The target is a bacterial acetyltransferase.

Target sequence: MKLIFEPLRSTMERAAFACGEPALDAYLHRQARQDMDRAFATVIAACAYTDPEKIVGYYTLNAASIPLTDIPEDARRKMPRYSSIPAVCLGRLAVSREHQGKHMGTLLLIDALARSCRTELAWAVFFVEAKHDRAGDFYRKMMFQPFQDRPNSFWMHRKQAEAIVAKLRG

Starting minibinder: SAFLVDEDFKKELRGKNAKDALLPFIGLIRYKYRLEQNEKAFEEGKQLAKELAKEFNIDVDVDKILSQ

Predicted structure:
């Protein structure tokens, strides 16, 4: 199935989307369009090329900053001593229930990393808040590291994101 | 080649977390296929991943992972 990743369009079938996490379903149903209109988030939907109004999965990106002290000491030593670090937040990642167990979360994450690496705005850290332990396992397998003293939050240095994305040619 | 396999990547595969470096690469193979549906690039990527898994003794069944 060929996929298209694009900003959420008003014609996409948001109300029909169900991933099984009530907060993620409610967000897409009622809040995502407002956040886009107010520039609080970029919302990217994945749809099948042959059914472009049906949402298979979605993620959100927003600009953020994190305290330098949230970075583990061994990694912090290699960073400038600013009090906060420019960051990109993966605020949400959800897969439609009928498409779960098919590596769709990995595709959404890779698209998010690739999209973030194309921005001209500076950011040093890409981070995510995992909602539960299973989500945390997913991010650890994708080369994310835990923050210092922040349970269920994970981060990746921009250089690592670029190294992953650079393995694609053309 | 549709995928880059350079010395920096091979250095990751020699590390103690070799499987963690190979799995994102397999994810990229799937991602490019889902964007383009290029059968030749997909088979090339799968063959590269199998060769890397064998060369670096990584316990991953690439054919199984990439079969839907």
């Amino acid at each position: 199935m060929k996929l298209i990743f694009e900003p959420l369009r008003s014609t996409m079938e948001r109300a029909a989307f169900a991933c099984g996490e009530p907060a993620l379903d409610a967000y897409l149903h009622r809040q995502a369009r407002q956040d886009m209109d107010r520039a609080f988030a970029t919302v990217i939907a994945a749809c099948a090329y042959t059914d472009p109004e049906k949402i298979v999965g979605y993620y959100t990106l927003n600009a953020a900053s994190i305290p330098l002290t949230d970075i583990p000491e061994d990694a912090r030593r290699k960073m400038p001593r600013y009090s906060s670090i420019p960051a990109v937040c993966l605020g949400r990642l959800a897969v439609s229930r009928e498409h779960q167990g098919k590596h769709m979360g990995t595709l959404l994450l890779i698209d998010a990393l690739a999209r973030s690496c194309r921005t001209e705005l500076a950011w040093a850290v890409f981070f995510v808040e995992a909602k539960h332990d299973r989500a945390g396992d997913f991010y650890r397998k994708m080369m994310f590291q835990p923050f210092q003293d922040r349970p269920n939050s994970f981060w990746m240095h921009r250089k690592q994101a670029e190294a992953i994305v650079a393995k694609l040619r053309g | 080649s549709a995928f880059l396999v350079d010395e920096d990547f091979k250095k990751e595969l020699r590390g103690k977390n070799a499987k963690d470096a190979l799995l994102p690469f397999i994810g990229l193979i799937r991602y490019k296929y889902r964007l383009e549906q290029n059968e030749k690039a997909f088979e090339e990527g799968k063959q590269l991943a199998k060769e890397l898994a064998k060369e670096f003794n990584i316990d991953v069944d690439v054919d199984k992972i990439l079969s839907q």

All structures and outcomes here are computed; none comes from an experiment.

Trial 1 applies F9E+D20W to the starting binder, our first baseline. Binder Phe9 rests on target Lys167, while Asp20 grazes target Lys141 and Met143. The predicted consequence is that binding worsens greatly. No reliable bound arrangement emerges, so contacts cannot explain the loss.

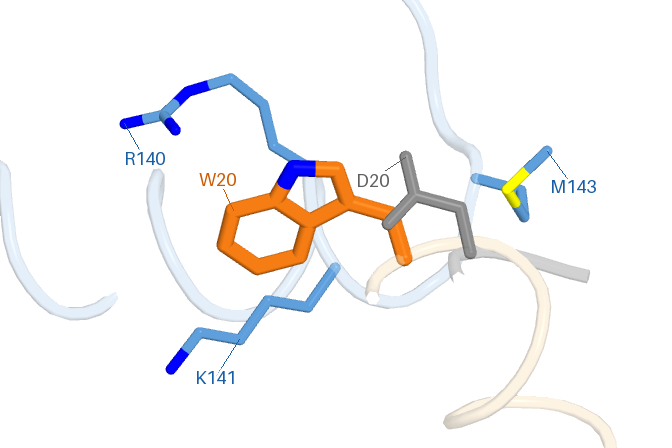
D20W near target Arg140, Lys141 and Met143, with the old side chain gray, the new one orange and target residues blue. Each close-up shows one of several predicted models, with close polar atoms joined by dashes; a bond that most other predictions lack is treated as absent in the text.

Trial 2, F9S+D20H, alters the same two contacts. Under this pair, the interface is expected to become neither stronger nor weaker. Both new residues only skim the target, but binder Val5 now meets target Lys167, perhaps compensating for the missing ring.

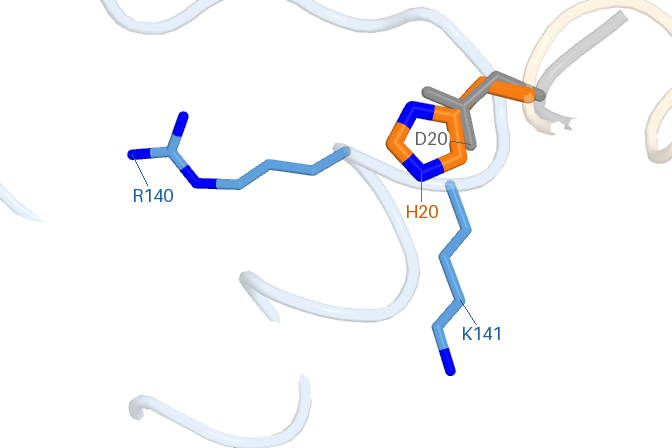
D20H beside target Arg140 and Lys141.

Trial 3 is L35Y+Q37E. Binder Leu35 lies against target Phe5, and Gln37 against target Lys2. The predicted effect on affinity is severely detrimental. The binder cannot be placed with confidence, so crowding by the larger tyrosine is only a guess.

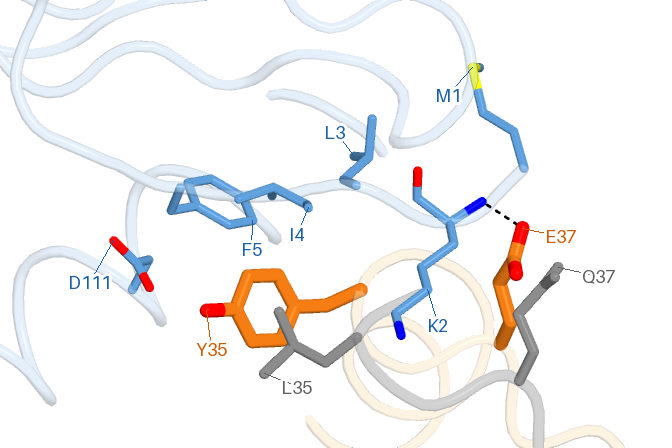
L35Y+Q37E with target Lys2, Phe5 and Asp111.

Trial 4 is A2R+F25R. Binder Ala2 shares a backbone hydrogen bond with target Arg169, and Phe25 leans on target Lys167. The predicted outcome is a large loss of affinity. There is no dependable complex to inspect, though new positive charges beside these basic residues may be repelled.

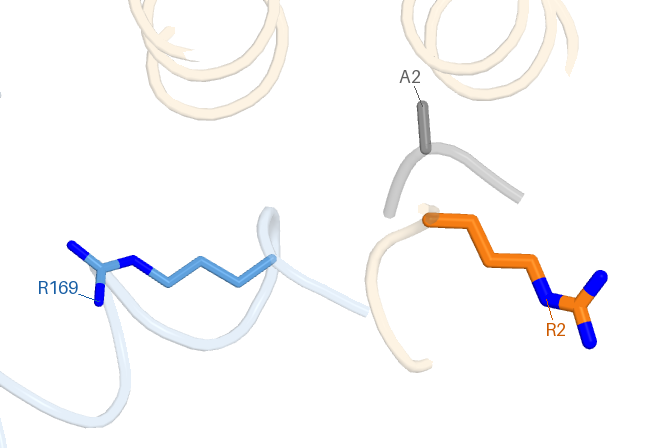
A2R beside target Arg169.

Trial 5, D20N+L35T, revisits the light touch on target Lys141 and Met143 and the contact with target Phe5. This variant's affinity is estimated to be higher, and it becomes the baseline. Binder Asn20 settles against target Lys141 and hydrogen-bonds to the backbone of target Arg140, while Thr35 keeps its predecessor's contact. The neutral amide may fit more closely, but either replacement could be responsible.

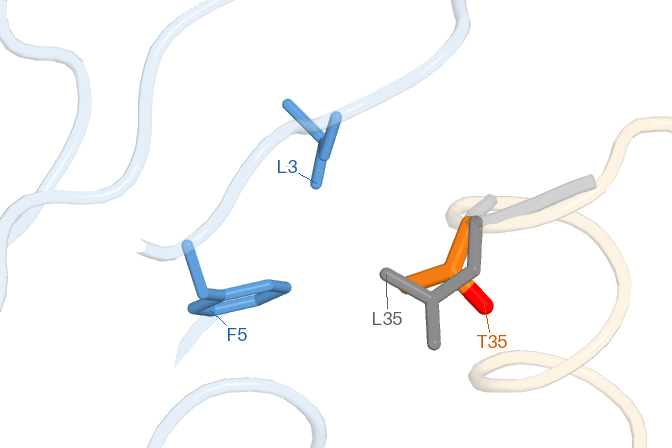
L35T with target Leu3 and Phe5.

Trial 6 is P24V+R30M, in the binder's second helix. Pro24 contacts target Met142 and Met143; Arg30 contacts target His103 and Leu107. Here binding is predicted to improve greatly, and both replacements join the baseline. Val24 additionally reaches target Ile164, Met30 retains target His103, and binder Ala21 gains target Met143. Valine plausibly fills the hydrophobic patch better and restores a backbone NH, although its contribution is not isolated.

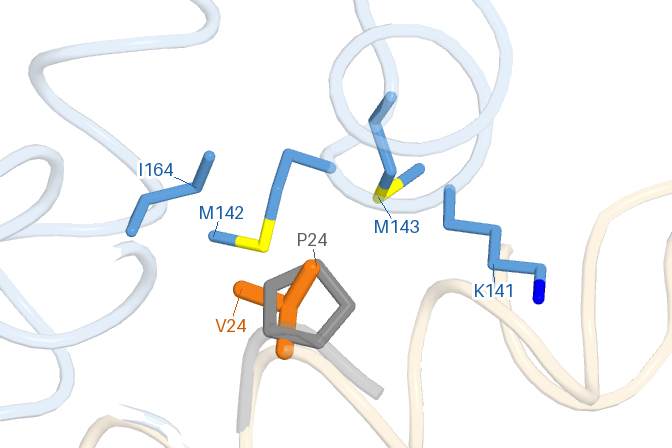
P24V among target Met142, Met143 and Ile164.

Trial 7 is E36N+Q68E. Binder Glu36 brushes target Gly170, and the terminal Gln68 hydrogen-bonds to target His103. The modelled interface stays about as strong, leaving the baseline unchanged. Glu68 preserves the bond and Asn36 has no lasting contact, suggesting that little is at stake at position 36.

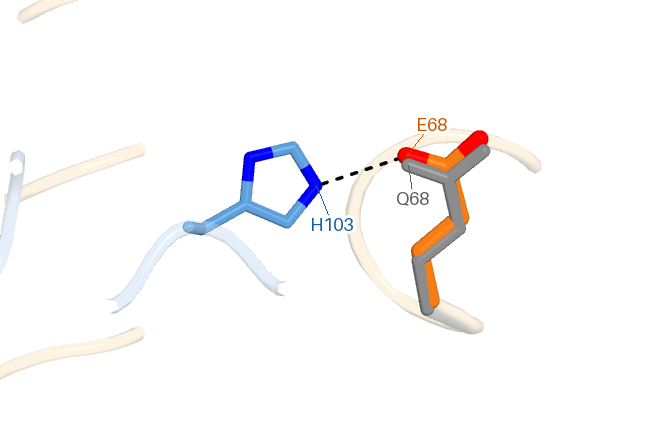
Q68E beside target His103.

Trial 8 is L28N+Q37R. Binder Leu28 nestles among target Ile110, Ile164, Lys167 and Leu168; Gln37 meets target Lys2. The expected effect on affinity is strongly detrimental. Arg37 keeps its partner. Asn28 bonds to the backbone of target Ile164 but stays packed only against target Leu168, probably a poor trade for leucine's hydrophobic burial.

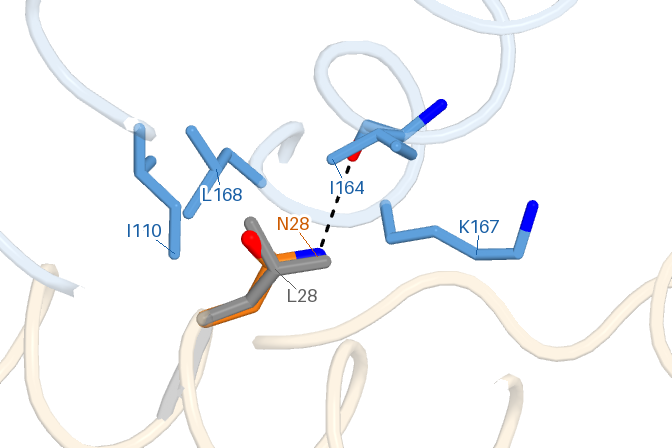
L28N among target Ile110, Ile164, Lys167 and Leu168.

Trial 9 is N17Y+R34H. Binder Asn17, in a loop, grazes target Met143. Arg34 lies against target Leu3 and Leu107 and bonds to the backbones of target Met1 and Leu3. The prediction is essentially no change in affinity. Tyr17 finds no stable partner, while His34 reproduces arginine's contacts, so arginine itself seems dispensable.

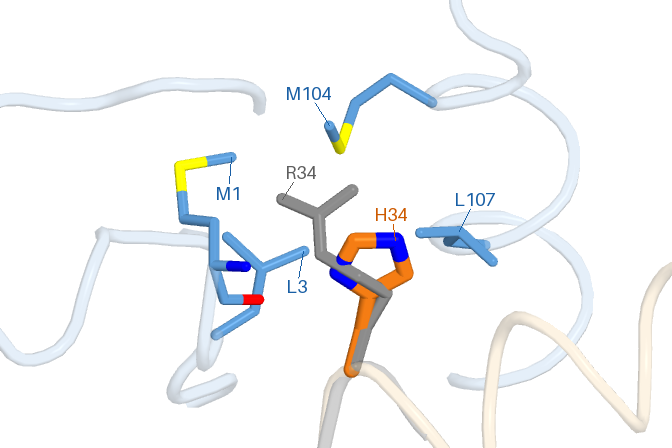
R34H with target Met1, Leu3 and Leu107.

Trial 10, R34M+K46R, changes the same arginine along with binder Lys46, which has no regular target contact. Affinity is estimated to be close to the baseline's. Arg46 remains unengaged. Met34 trades the hydrogen bond to target Met1 for packing and keeps the other contacts. Its bond to target Leu3 uses only backbone atoms, which may explain this position's tolerance.

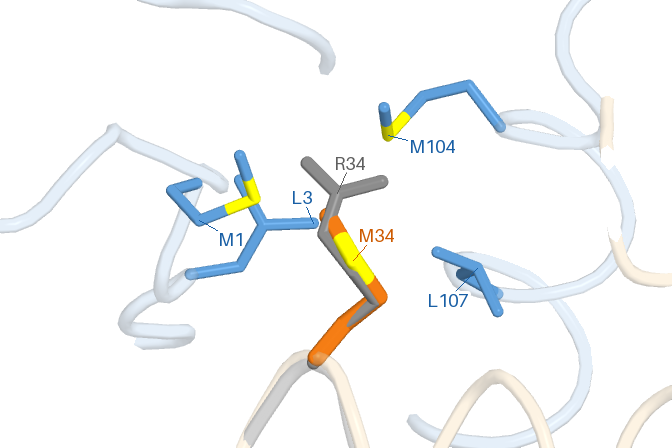
R34M with target Met1, Leu3 and Leu107.

Trial 11 is M30F+E36T. Binder Met30 rests on target His103, and Glu36 just reaches target Gly170. With this pair, predicted binding holds. Thr36 makes no persistent contact, and Phe30 meets the same histidine, apparently serving as well as methionine.

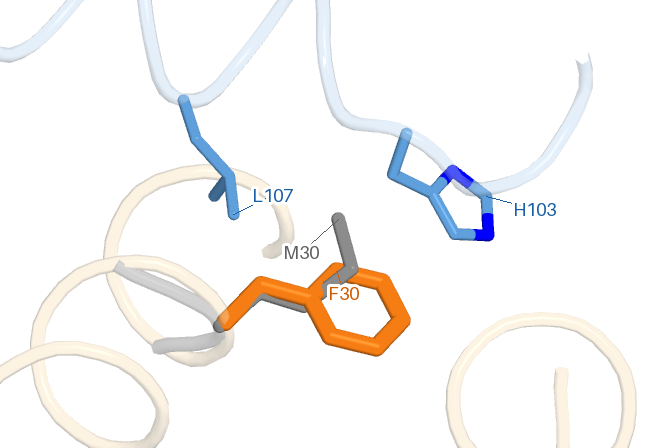
M30F near target His103 and Leu107.

Trial 12 is A21K+E36R. Binder Ala21 touches target Met143, with Glu36 again skimming target Gly170. The interface is computed to be about equally strong, so the trial 6 design remains the baseline. Lys21 keeps alanine's contact and Arg36 bonds to the backbone of target Gly170. Nearby hydrogen bonds are both gained and lost, possibly cancelling out.

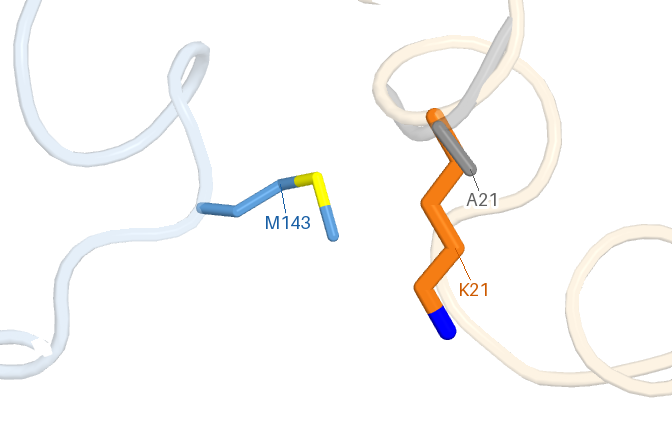
A21K beside target Met143.

Trial 13 is E12R+Y31F. Binder Glu12 hydrogen-bonds to target Gln160. Tyr31 sits among target Phe5, Leu107, Ile110, Asp111 and Leu168, hydrogen-bonding to the aspartate. The modelled effect on affinity is detrimental. Arg12 keeps its bond, whereas Phe31 preserves the packing but cannot bond to target Asp111. The missing hydroxyl is a likely cause, though the charge reversal may contribute.

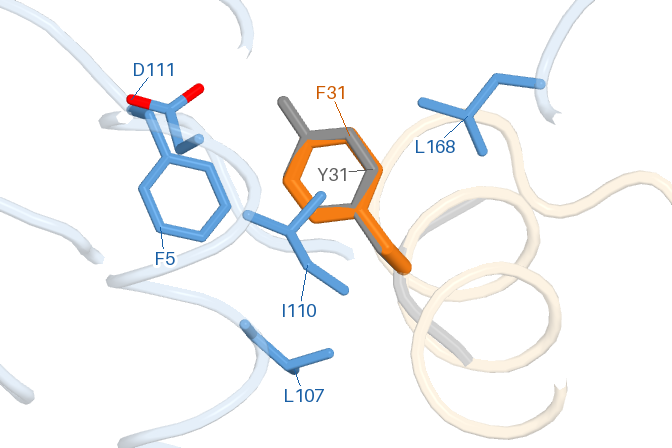
Y31F among target Phe5, Leu107, Ile110, Asp111 and Leu168.

Trial 14 is F9M+K32R. Binder Phe9 contacts target Lys167; Lys32 lies along target Leu168 and bonds to the backbone of target Arg169. The predicted outcome is a loss of affinity. Met9 retains its contact, but Arg32 keeps only the bond, and binder Ala2 and Leu4 lose contacts too. A looser grip on the target's C-terminal end may be the reason.

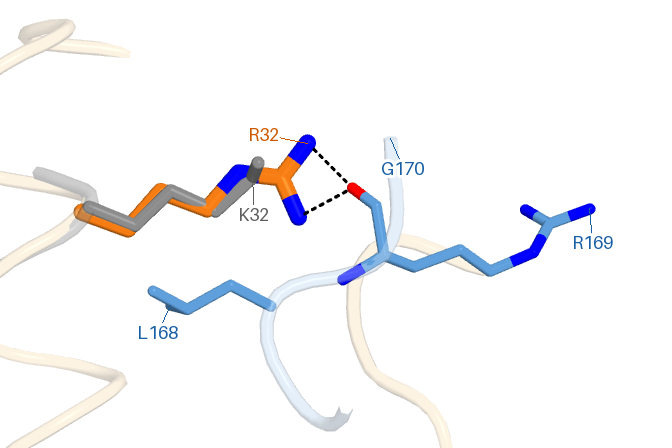
K32R with target Leu168, Arg169 and Gly170.

Trial 15 is F3Y+L28H. Binder Phe3 skims target Lys167 through Arg169, and Leu28 fills the hydrophobic site by target Ile110 and Ile164. Estimated affinity falls far below the baseline's. Tyr3 stays marginal. His28 keeps leucine's neighbours and bonds to the backbone of target Ile164, but binder Leu4 loses its hold on target Lys167. As in trial 8, a polar side chain seems ill suited here despite an added bond.

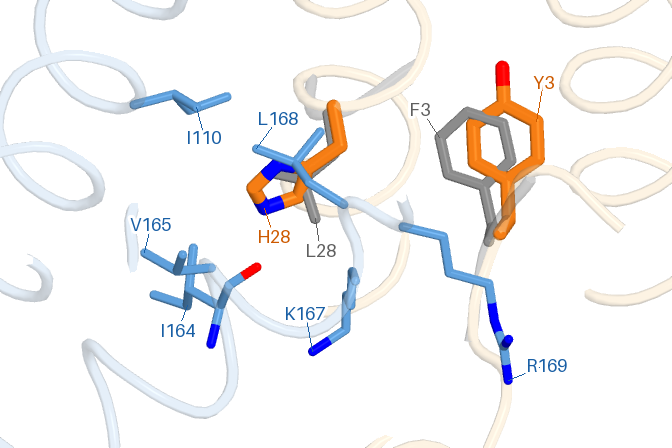
L28H+F3Y with target Ile110, Ile164, Lys167, Leu168 and Arg169.

Trial 16 is F25L+Y31F. In this baseline, binder Phe25 only grazes target Lys167, while Tyr31 supplies ring packing and the bond to target Asp111. The computed consequence is that binding worsens. Leu25 has no consistent contact, and Phe31 again packs without the bond. Two losses sharing Y31F point toward the hydroxyl, although neither isolates it.

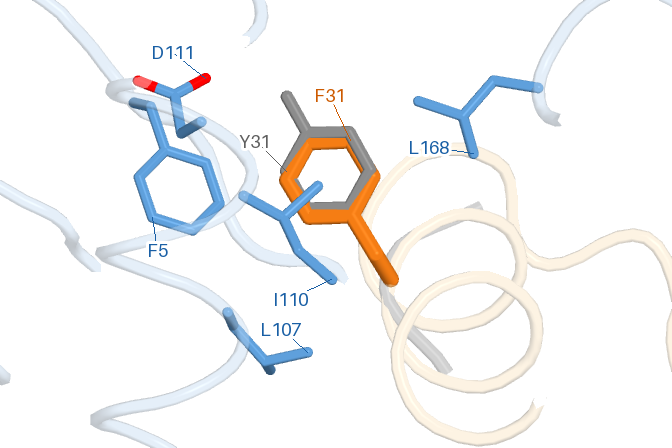
Y31F with target Asp111 and nearby Phe5, Leu107, Ile110 and Leu168.

Trial 17 is A2D+E12H. Binder Ala2 pairs its backbone with target Arg169, and Glu12 bonds to target Gln160. Under these replacements, the interface is predicted to weaken. Both bonds disappear: Asp2 merely brushes the target's tail, and His12 shifts to target Met143. Those losses may explain the result; notice that an acid near an arginine does not guarantee a salt bridge.

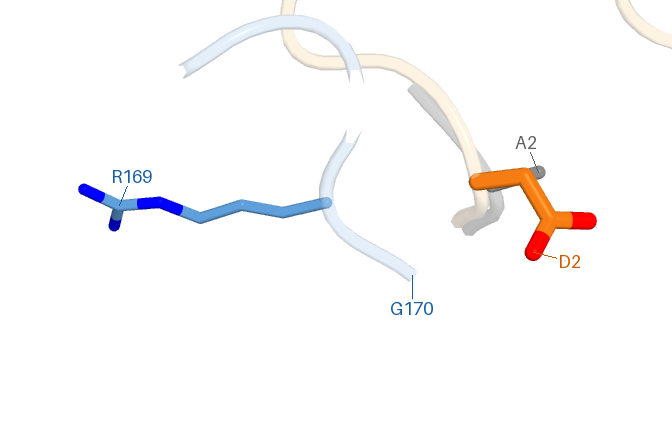
A2D near target Arg169 and Gly170.

Trial 18, L28M+Y31M, changes two binder residues that both contact target Ile110 and Leu168. The expected effect on affinity is highly detrimental. Met28 exchanges target Lys167 for Val165, while Met31 loses target Leu168 and the bond to target Asp111. Hydrophobicity alone appears insufficient, perhaps because flexible methionines reproduce neither leucine's branching nor tyrosine's ring and hydroxyl.

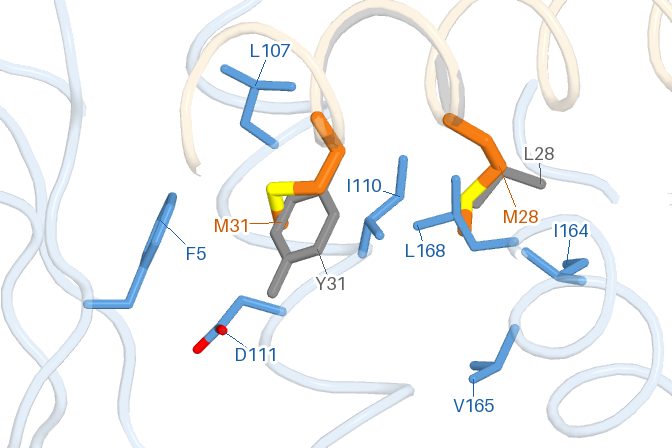
L28M+Y31M among target Phe5, Ile110, Asp111, Ile164, Val165 and Leu168.

Trial 19 is F9D+M30Y. Binder Phe9 leans on target Lys167, and Met30 on target His103. The prediction is a large loss of affinity. Asp9 forms a salt bridge with that lysine and Tyr30 adds target Leu107, yet binder Ala2 loses its backbone bond and binder Leu4 its packing against target Ala166 and Lys167. An acid at position 9, also present in trial 1, may unsettle the binder's N-terminal loop.

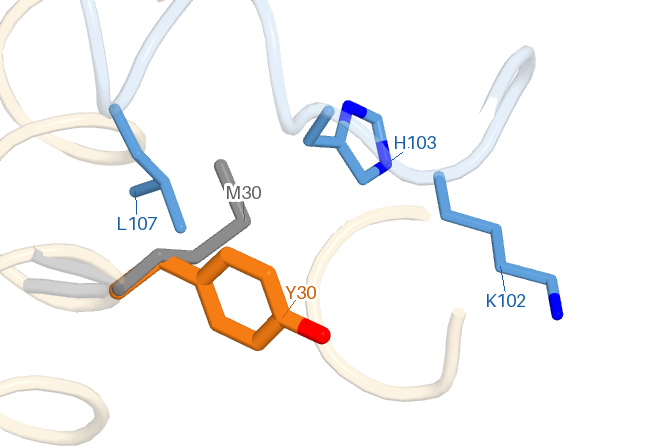
M30Y with target Lys102, His103 and Leu107.

The best design overall comes from trial 6 and carries D20N+P24V+R30M+L35T. It is predicted to bind far better than the start, with a confidently modelled interface.

Final sequence: SAFLVDEDFKKELRGKNAKNALLVFIGLIMYKYRTEQNEKAFEEGKQLAKELAKEFNIDVDVDKILSQ

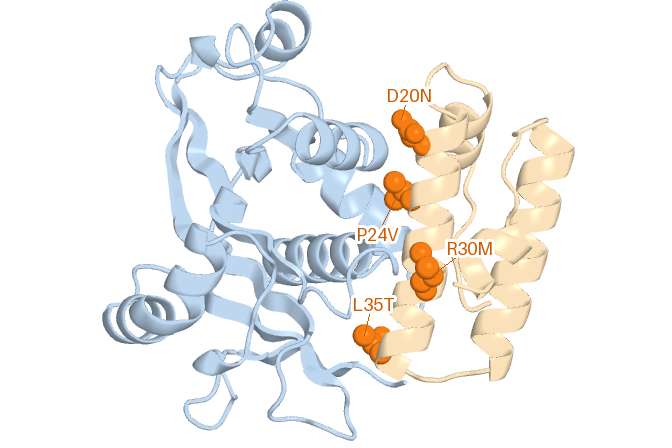
The final complex, with the target pale blue, the binder pale orange and side chains that differ from the start as orange spheres.

The predictions favor an interface carried by the binder's second helix, though paired replacements make each positional preference an inference. At its centre, they favor Leu28 against target Ile110, Ile164 and Leu168, and Tyr31 with its ring packed and its hydroxyl bonded to target Asp111. Around these, they favor hydrophobic side chains, valine at 24 and methionine or phenylalanine at 30, along with neutral Asn20 and compact Thr35. Binder Ala2, Leu4 and Lys32 hold the target's C-terminal end through backbone bonds and packing. Binder position 34 accepts arginine, histidine or methionine, and positions 17, 21, 36, 46 and 68 tolerate the changes tried.

The predictions argue against polar residues at binder position 28, methionines at both 28 and 31, and removing the Tyr31 hydroxyl. Acids at 9, charges at 2 and the pairs L35Y+Q37E and F9M+K32R also accompany weaker predicted binding. A new hydrogen bond or salt bridge appears to be a poor bargain when it costs existing packing.